Biochemist: A phenylalanine on one of the target's strands sits ringed by nanobody side chains. The target is a DUF2147 domain-containing protein from Aurantimonadaceae.

Target sequence: MALCLASAGGGALAAEPIVGNWKTENGTTVAFQDCGGAFCARIQTGEFKGREIGRMSGKGNAYTGTVTDPRSNKTYEGSATIAGNALELKGCVAKVFCRSQHWTR

Starting nanobody: QVQLQESGGGLVQAGGSLRLSCAASGGTFSTYDMGWFRQAPGKEREFVAASIWSDGSTYYADSVRGRFTISRDNAKNTVYLEMNSLKPEDTAVYYCAAFHSKPLFGRDDPEQIFWGQGTQVTVSS

Co-folded model of the target and the binder:
């Protein structure tokens, strides 16, 4: 765990399953890429191209961090859960009030 | 805007029971996630229980699981917290909270938790 977190997306270790392009519910493409020991989600298509909307840490199928709505600039406590070619992106406030979006690849 | 008013607090002996109510006005709350939080003197507000609108799920803090039950009555715009087997450490001001259940990155207003004014629960030995 710790070695993977320290080296995620770096030289000697394989990329984690979150890395790559995902299609959002809205039809845009978002890429997760290694960003200094974390995984950063950046919009690749559409109105907010180039905007970072998430910053996650973790490995395998479970990640936590922050997500930010590019329209309103609301920031949530974020998580991402992967099941095969599906990713559930969840944003929560007060730990228990959550909103979700489902991404595919 | 949704407005919340708690009631049902009071003084109760340890081992006793209380039922808190939270009435919502200023709109329907049937599409809101509802929750109870509490704040003891000198402590931060903490989560107690939540009722999720979309799938009917309920969640509880570990300290109250098995003793407290959250429920809702959408016809009355009211959410309840039934508290059993009360302990002195349950003493706090209890707050009702509402959060509109919308898709992540929807076009609606900024996320906002609506809070009630709070109701005091005191559990004595």
């Amino acid at each position: 765990m710790a070695l993977c977190l320290a080296s995620a997306g770096g030289g000697a270790l394989a990329a984690e399953p979150i890395v790559g392009n995902w299609k959002t519910e809205n039809g845009t493409t978002v890429a997760f890429q290694d960003c200094g020991g974390a995984f950063c989600a950046r919009i690749q298509t559409g109105e907010f191209k180039g905007r970072e909307i998430g910053r996650m840490s973790g490995k395998g199928n479970a990640y936590t961090g922050t997500v930010t709505d590019p329209r309103s600039n609301k920031t949530y406590e974020g998580s991402a859960t992967i099941a095969g070619n599906a990713l559930e992106l969840k944003g929560c406030v007060a730990k228990v009030f959550c909103r979700s979006q489902h991404w595919t690849r | 805007q949704v407005q919340l008013q708690e009631s049902g607090g009071g003084l109760v002996q340890a081992g006793g029971s209380l039922r808190l109510s939270c009435a919502a006005s200023g709109g329907t709350f049937s599409t809101y996630d509802m929750g109870w939080f509490r704040q003891a003197p000198g402590k931060e507000r903490e989560f107690v229980a939540a009722s999720i609108w979309s799938d009917g799920s309920t969640y509880y803090a570990d300290s109250v699981r098995g003793r407290f039950t959250i429920s809702r009555d959408n016809a009355k715009n009211t959410v309840y917290l039934e508290m059993n087997s009360l302990k002195p450490e349950d003493t706090a001001v209890y707050y009702c909270a509402a959060f509109h259940s919308k898709p992540l990155f929807g076009r609606d207003d900024p996320e906002q938790i609506f809070w009630g004014q709070g109701t005091q629960v005191t559990v004595s030995s």

Structural biologist: That is target F97, numbering sequentially along each chain, not by an antibody scheme. The binder meets it with CDR1, framework and CDR3, and CDR3 continues along target R99 to Q101. Every structure and outcome here is computed, not measured.

Biochemist: Binder D109, in CDR3, has no steady target contact. Which way would D109→S move binding?

Structural biologist: Neither way, by prediction. Serine finds no steady partner either, and the starting design remains the running best.

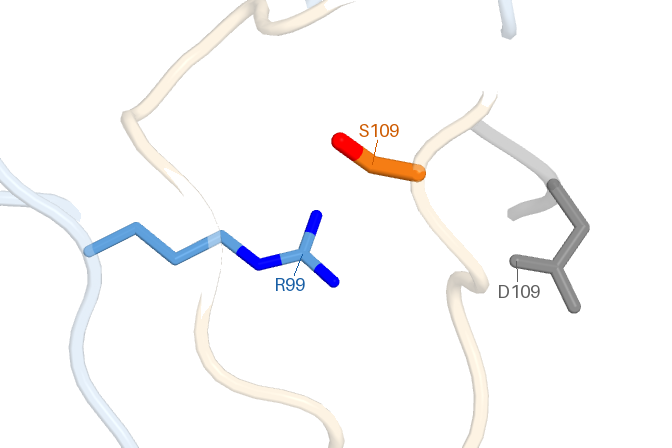
D109→S near target R99, with the old binder overlaid on the new pose: old side chain gray, new one orange, target residues blue. Here and below, any dashes link polar atoms that lie close in one sampled model; the discussion ignores those that don't recur across predictions.

Biochemist: In CDR3, L104 lies against target Y76, L89 to G91, R99 and S100, while P110 has no steady contact. Does L104→V/P110→R leave binding intact?

Structural biologist: No, it is predicted to impair binding, and no reliable pose emerges. Valine may be too short, but either replacement could be responsible.

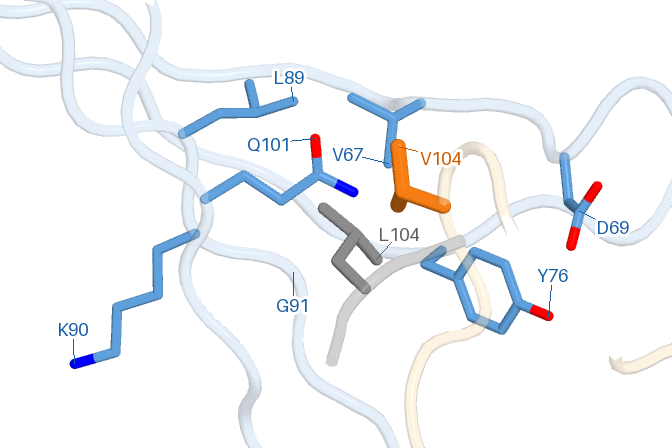
L104→V with target Y76, L89, K90 and G91.

Biochemist: CDR3's G106 grazes target R71, and E111 grazes target K74, Y76 and R99. Say whether G106→R/E111→M raises binding.

Structural biologist: It does, greatly, in the prediction, and this becomes the running best. M111 settles against target Y76, G91 to V93 and R99, while R106 has no steady contact. A flexible, nonpolar chain probably suits that patch better than a carboxylate, though neither replacement is isolated.

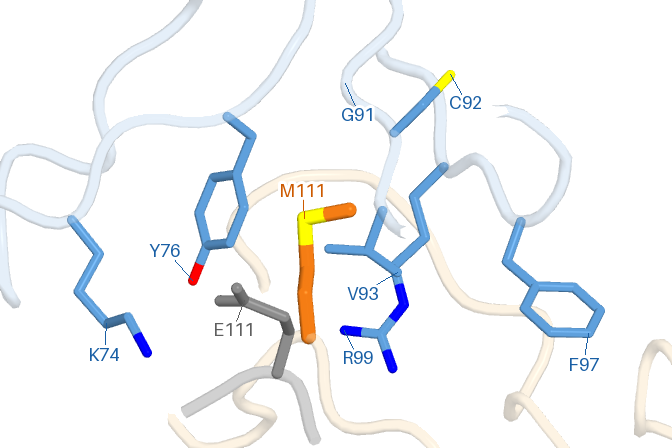
E111→M with target Y76, G91, C92, V93 and R99.

Biochemist: CDR3's K102 rests on target R99, and L104 still covers target L89 to G91. Where does K102→Y/L104→F take binding?

Structural biologist: Sharply downward, as modelled. Y102 keeps R99 and F104 reaches target V67 and Y76, but the pose shifts and binder F105 loses those same residues. The new ring may crowd its neighbor.

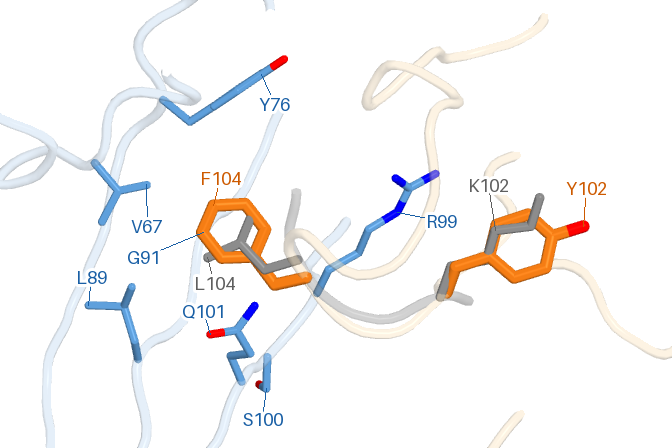
L104→F and K102→Y with target V67, Y76, L89 and R99.

Biochemist: D33, in CDR1, touches target F97, and D109 now has a backbone hydrogen bond to target R99. Does binding survive D33→K/D109→S?

Structural biologist: Yes, and predicted binding improves, so both are carried forward. K33 keeps F97 and hydrogen-bonds to the backbone of target C98, while S109 retains the R99 bond. Lysine's reach is a plausible cause, since serine alone changed little, albeit in an earlier design.

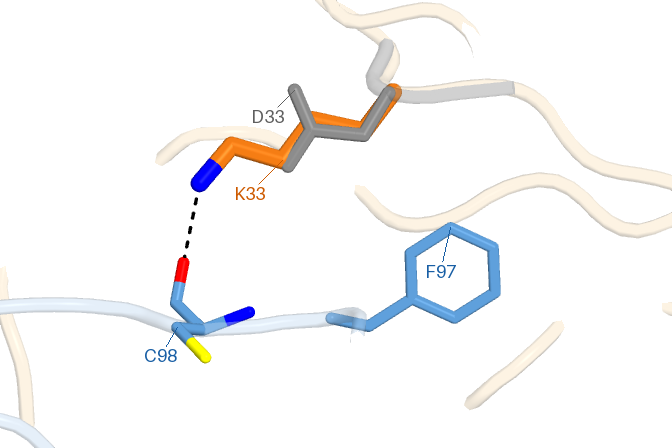
D33→K with target F97 and C98.

Biochemist: Besides its packing, L104 hydrogen-bonds to target S100, backbone to backbone, and to Q101. Does L104→I raise binding?

Structural biologist: It doesn't; predicted binding falls steeply. The hydrogen bonds persist, but isoleucine loses target L89 and K90. Branching next to the backbone apparently fits this spot poorly, even at leucine's size.

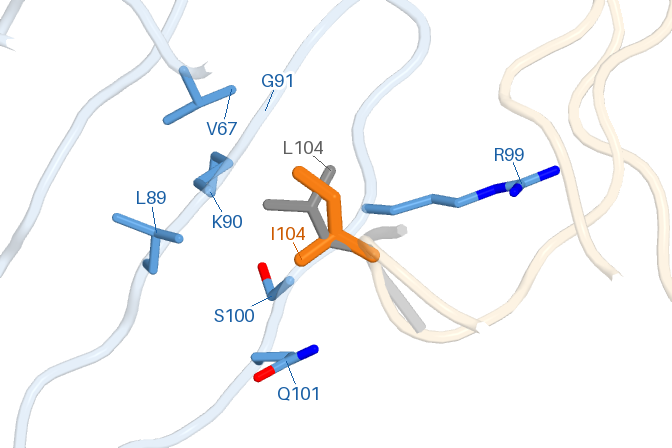
L104→I with target L89, K90, G91 and S100.

Biochemist: In CDR3, P103 brushes target E25, R99 and S100, and R107 leans on target R71 despite their like charges. In what direction would P103→G/R107→P move binding?

Structural biologist: Far downward, by prediction. P107 still touches R71, and G103 still brushes R99 and S100. The contacts explain little; relocating a proline may disturb the loop's shape.

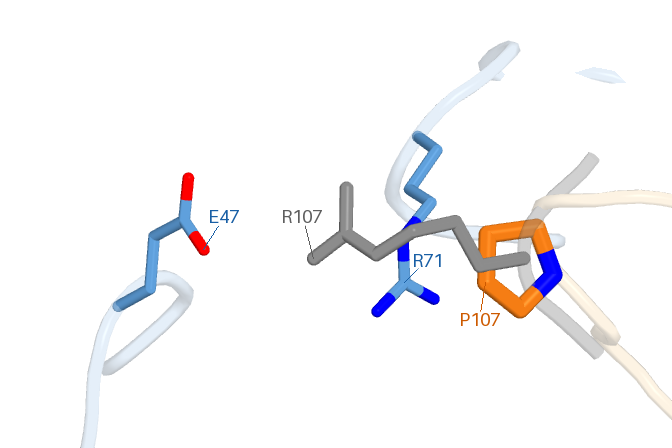
R107→P with target E47 and R71.

Biochemist: Binder F99, in CDR3, sits against target V93 and F97 to R99, and M111 shares V93 and R99. Does F99→Y/M111→F leave binding intact?

Structural biologist: No, it is expected to impair it severely, and the pose becomes uncertain. Two bulkier side chains may overfill one patch.

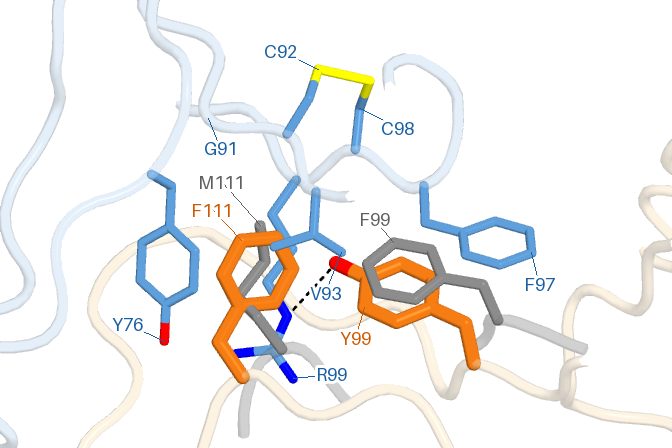
M111→F and F99→Y with target Y76, V93, F97 and R99.

Biochemist: CDR3's F105 covers target V67 to D69 and Y76, and S109's backbone bonds to target R99. Say whether F105→W/S109→N raises binding.

Structural biologist: It doesn't; the modelled loss is large. W105 gains target I53, P70 and L89 but leaves Y76, and N109 keeps the backbone bond. Nothing in these contacts clearly accounts for the drop.

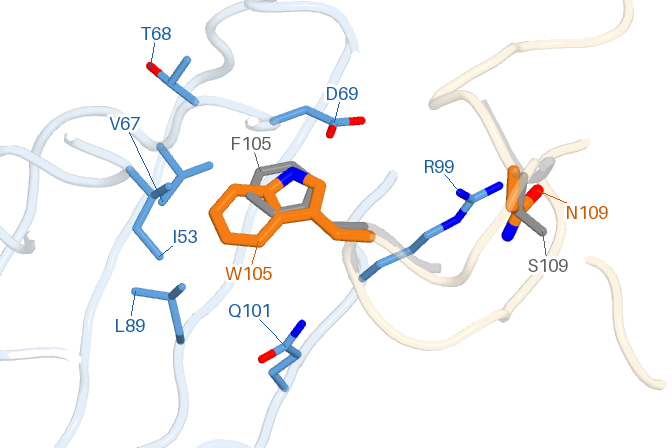
F105→W and S109→N with target I53, V67, D69, L89 and R99.

Biochemist: CDR3's I113 joins binder F99 on target V93 and F97. Which way does F99→I/I113→R move binding?

Structural biologist: Strongly downward in the prediction, with no dependable pose. Removing a ring and adding a charge would both plausibly hurt on so hydrophobic a surface.

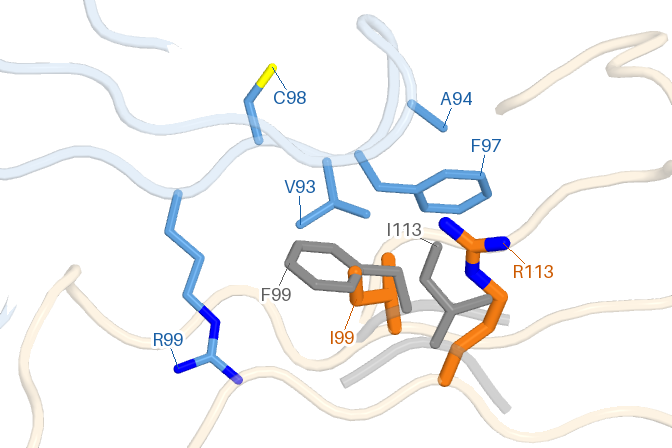
F99→I and I113→R with target V93, F97 and R99.

Biochemist: Binder R106 has no steady partner. Does R106→D preserve binding?

Structural biologist: Yes, and it improves predicted binding, giving a new running best. D106 only grazes target R99, but L104 gains target V67, and F105 trades target Y76 for I53 and P70. Negative charge may help the loop settle near the target's arginines.

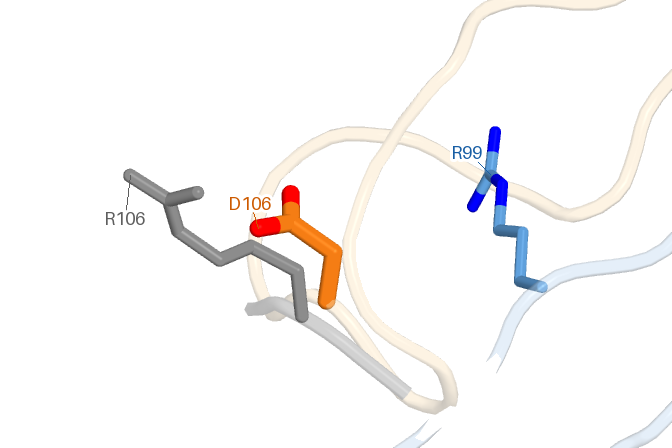
R106→D with target R99.

Biochemist: Binder F99 still rests on target V93 and F97 to R99; F105 now spans target I53 and V67 to P70. Would F99→Y/F105→W raise binding?

Structural biologist: No, it is computed to lower it greatly. Y99 adds a hydrogen bond to target R99, but W105 loses the backbone bond to target R71, and L104 loses target V67, K90 and G91. Extra bulk may unseat the leucine.

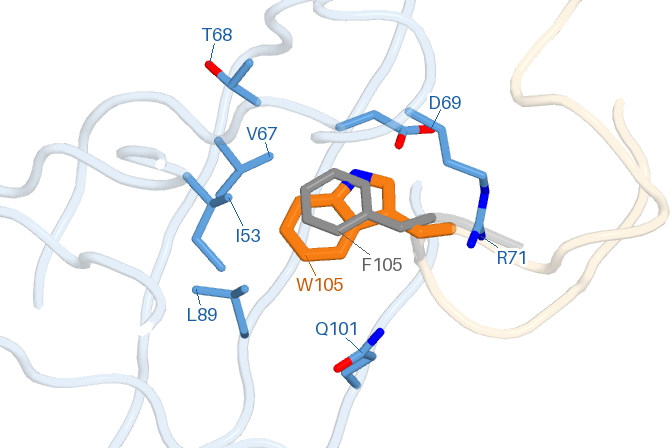
F105→W with target I53, V67, D69, R71 and L89.

Biochemist: P103 still only brushes target E25, R99 and S100. In what direction would P103→E move binding?

Structural biologist: None; predicted binding stays put, and proline stays. Glutamate touches target Q101 but approaches the like-charged E25, effects that may cancel.

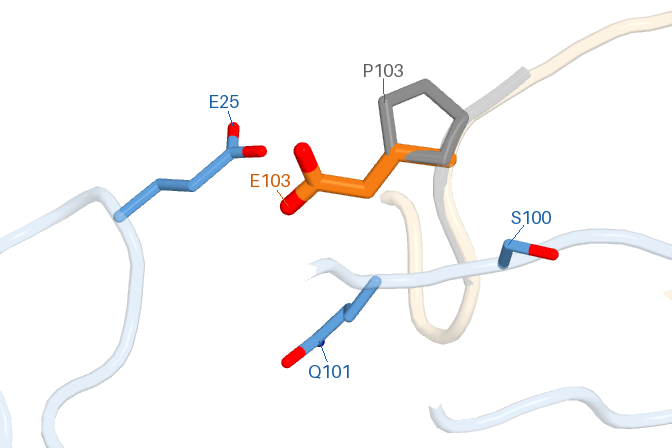
P103→E with target E25, S100 and Q101.

Biochemist: D106 grazes target R99, and R107 leans on target R71. Does D106→Q/R107→Y leave binding intact?

Structural biologist: No, the prediction is weaker binding. Q106 hydrogen-bonds to target E25, but Y107 finds no steady contact, and the binder loses packing on target V67 and I53. The gains that came with aspartate seem partly undone.

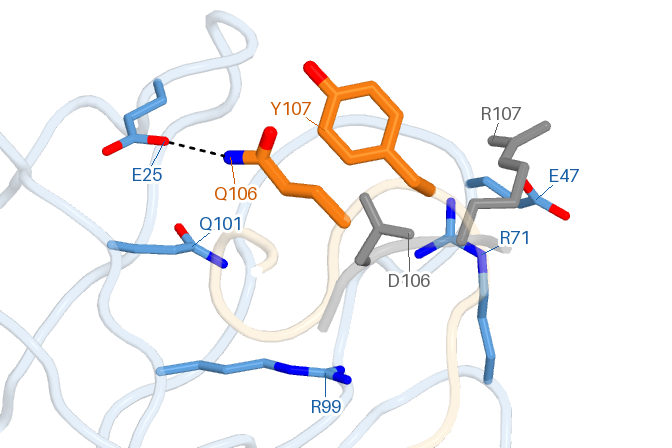
R107→Y and D106→Q with target E25, R71 and R99.

Biochemist: P103 lies lightly against the target, while S109 now bonds to target R99 through both backbone and side chain. Say whether P103→E/S109→G raises binding.

Structural biologist: It doesn't; predicted binding drops a long way. E103 sits as it did alone, but glycine keeps only the backbone bond, and L104 loses target G91. Since P103→E alone is neutral, suspicion falls on the missing hydroxyl or glycine's flexibility.

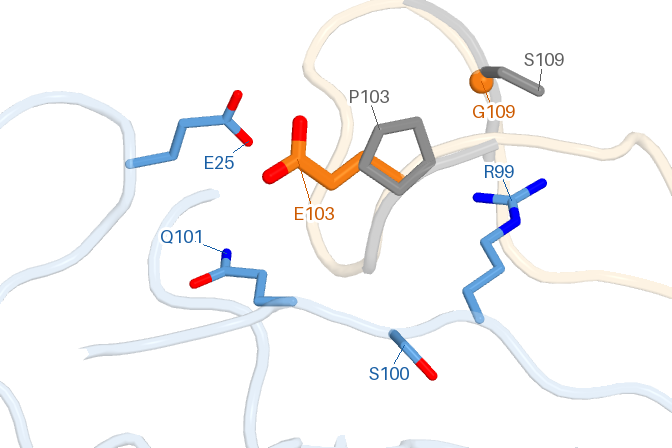
P103→E and S109→G with target E25, R99 and Q101.

Biochemist: F105 packs against target I53 and V67 to P70, its backbone bonding to target R71. Where does F105→Y move binding?

Structural biologist: Nowhere appreciable, as modelled, so phenylalanine stays. Tyrosine hydrogen-bonds to target I53's backbone and reaches L89 and Q101, but gives up V67, T68 and the R71 bond. It looks like an even trade.

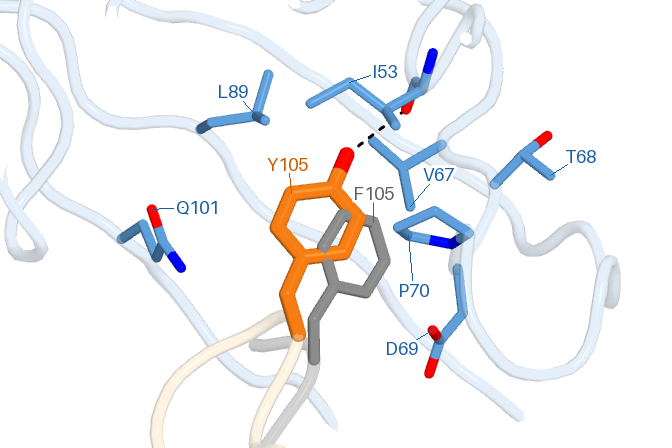
F105→Y with target I53, D69, P70, L89 and Q101.

Biochemist: With P103 brushing target E25 and F105 in that same seat, does P103→M/F105→N leave binding intact?

Structural biologist: No, predicted binding suffers heavily and the pose is unreliable. A small amide probably cannot replace the ring's packing, though methionine may contribute.

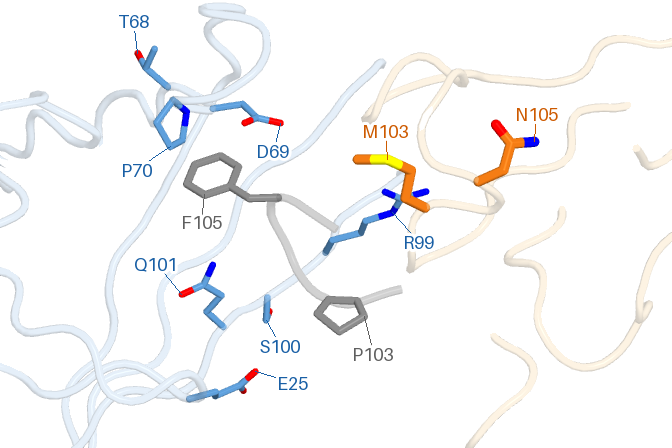
F105→N and P103→M, overlaid on the earlier design's pose, with target E25, T68, D69 and P70.

Biochemist: Which design is best overall?

Structural biologist: The one carrying D33→K/G106→D/D109→S/E111→M. It is predicted to bind far better than the start, with a confidently modelled interface.

Final nanobody: QVQLQESGGGLVQAGGSLRLSCAASGGTFSTYKMGWFRQAPGKEREFVAASIWSDGSTYYADSVRGRFTISRDNAKNTVYLEMNSLKPEDTAVYYCAAFHSKPLFDRDSPMQIFWGQGTQVTVSS

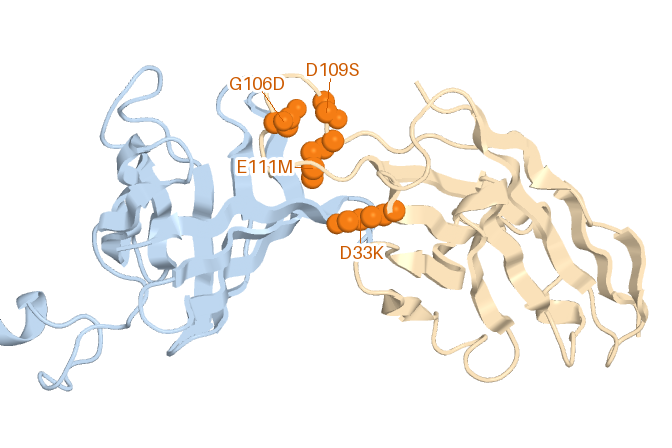
The final complex, target pale blue and binder pale orange, with side chains that differ from the start as orange spheres.

Biochemist: So what does this target want?

Structural biologist: The predictions favor hydrophobic cover for target V93 to F97, from binder F99, M111 and I113 together with framework F37 and F47. They favor leucine at binder 104, its backbone paired with target S100, and phenylalanine or tyrosine at 105. Around that core they favor lysine at 33 reaching target C98's backbone, serine at 109 bonding to target R99, and aspartate over arginine at 106.

They disfavor isoleucine at 104. With less certainty, because these come in pairs, they also disfavor valine or phenylalanine there, changing binder F99, tryptophan or asparagine at 105, replacing R107, glycine at 109 and a charge at 113.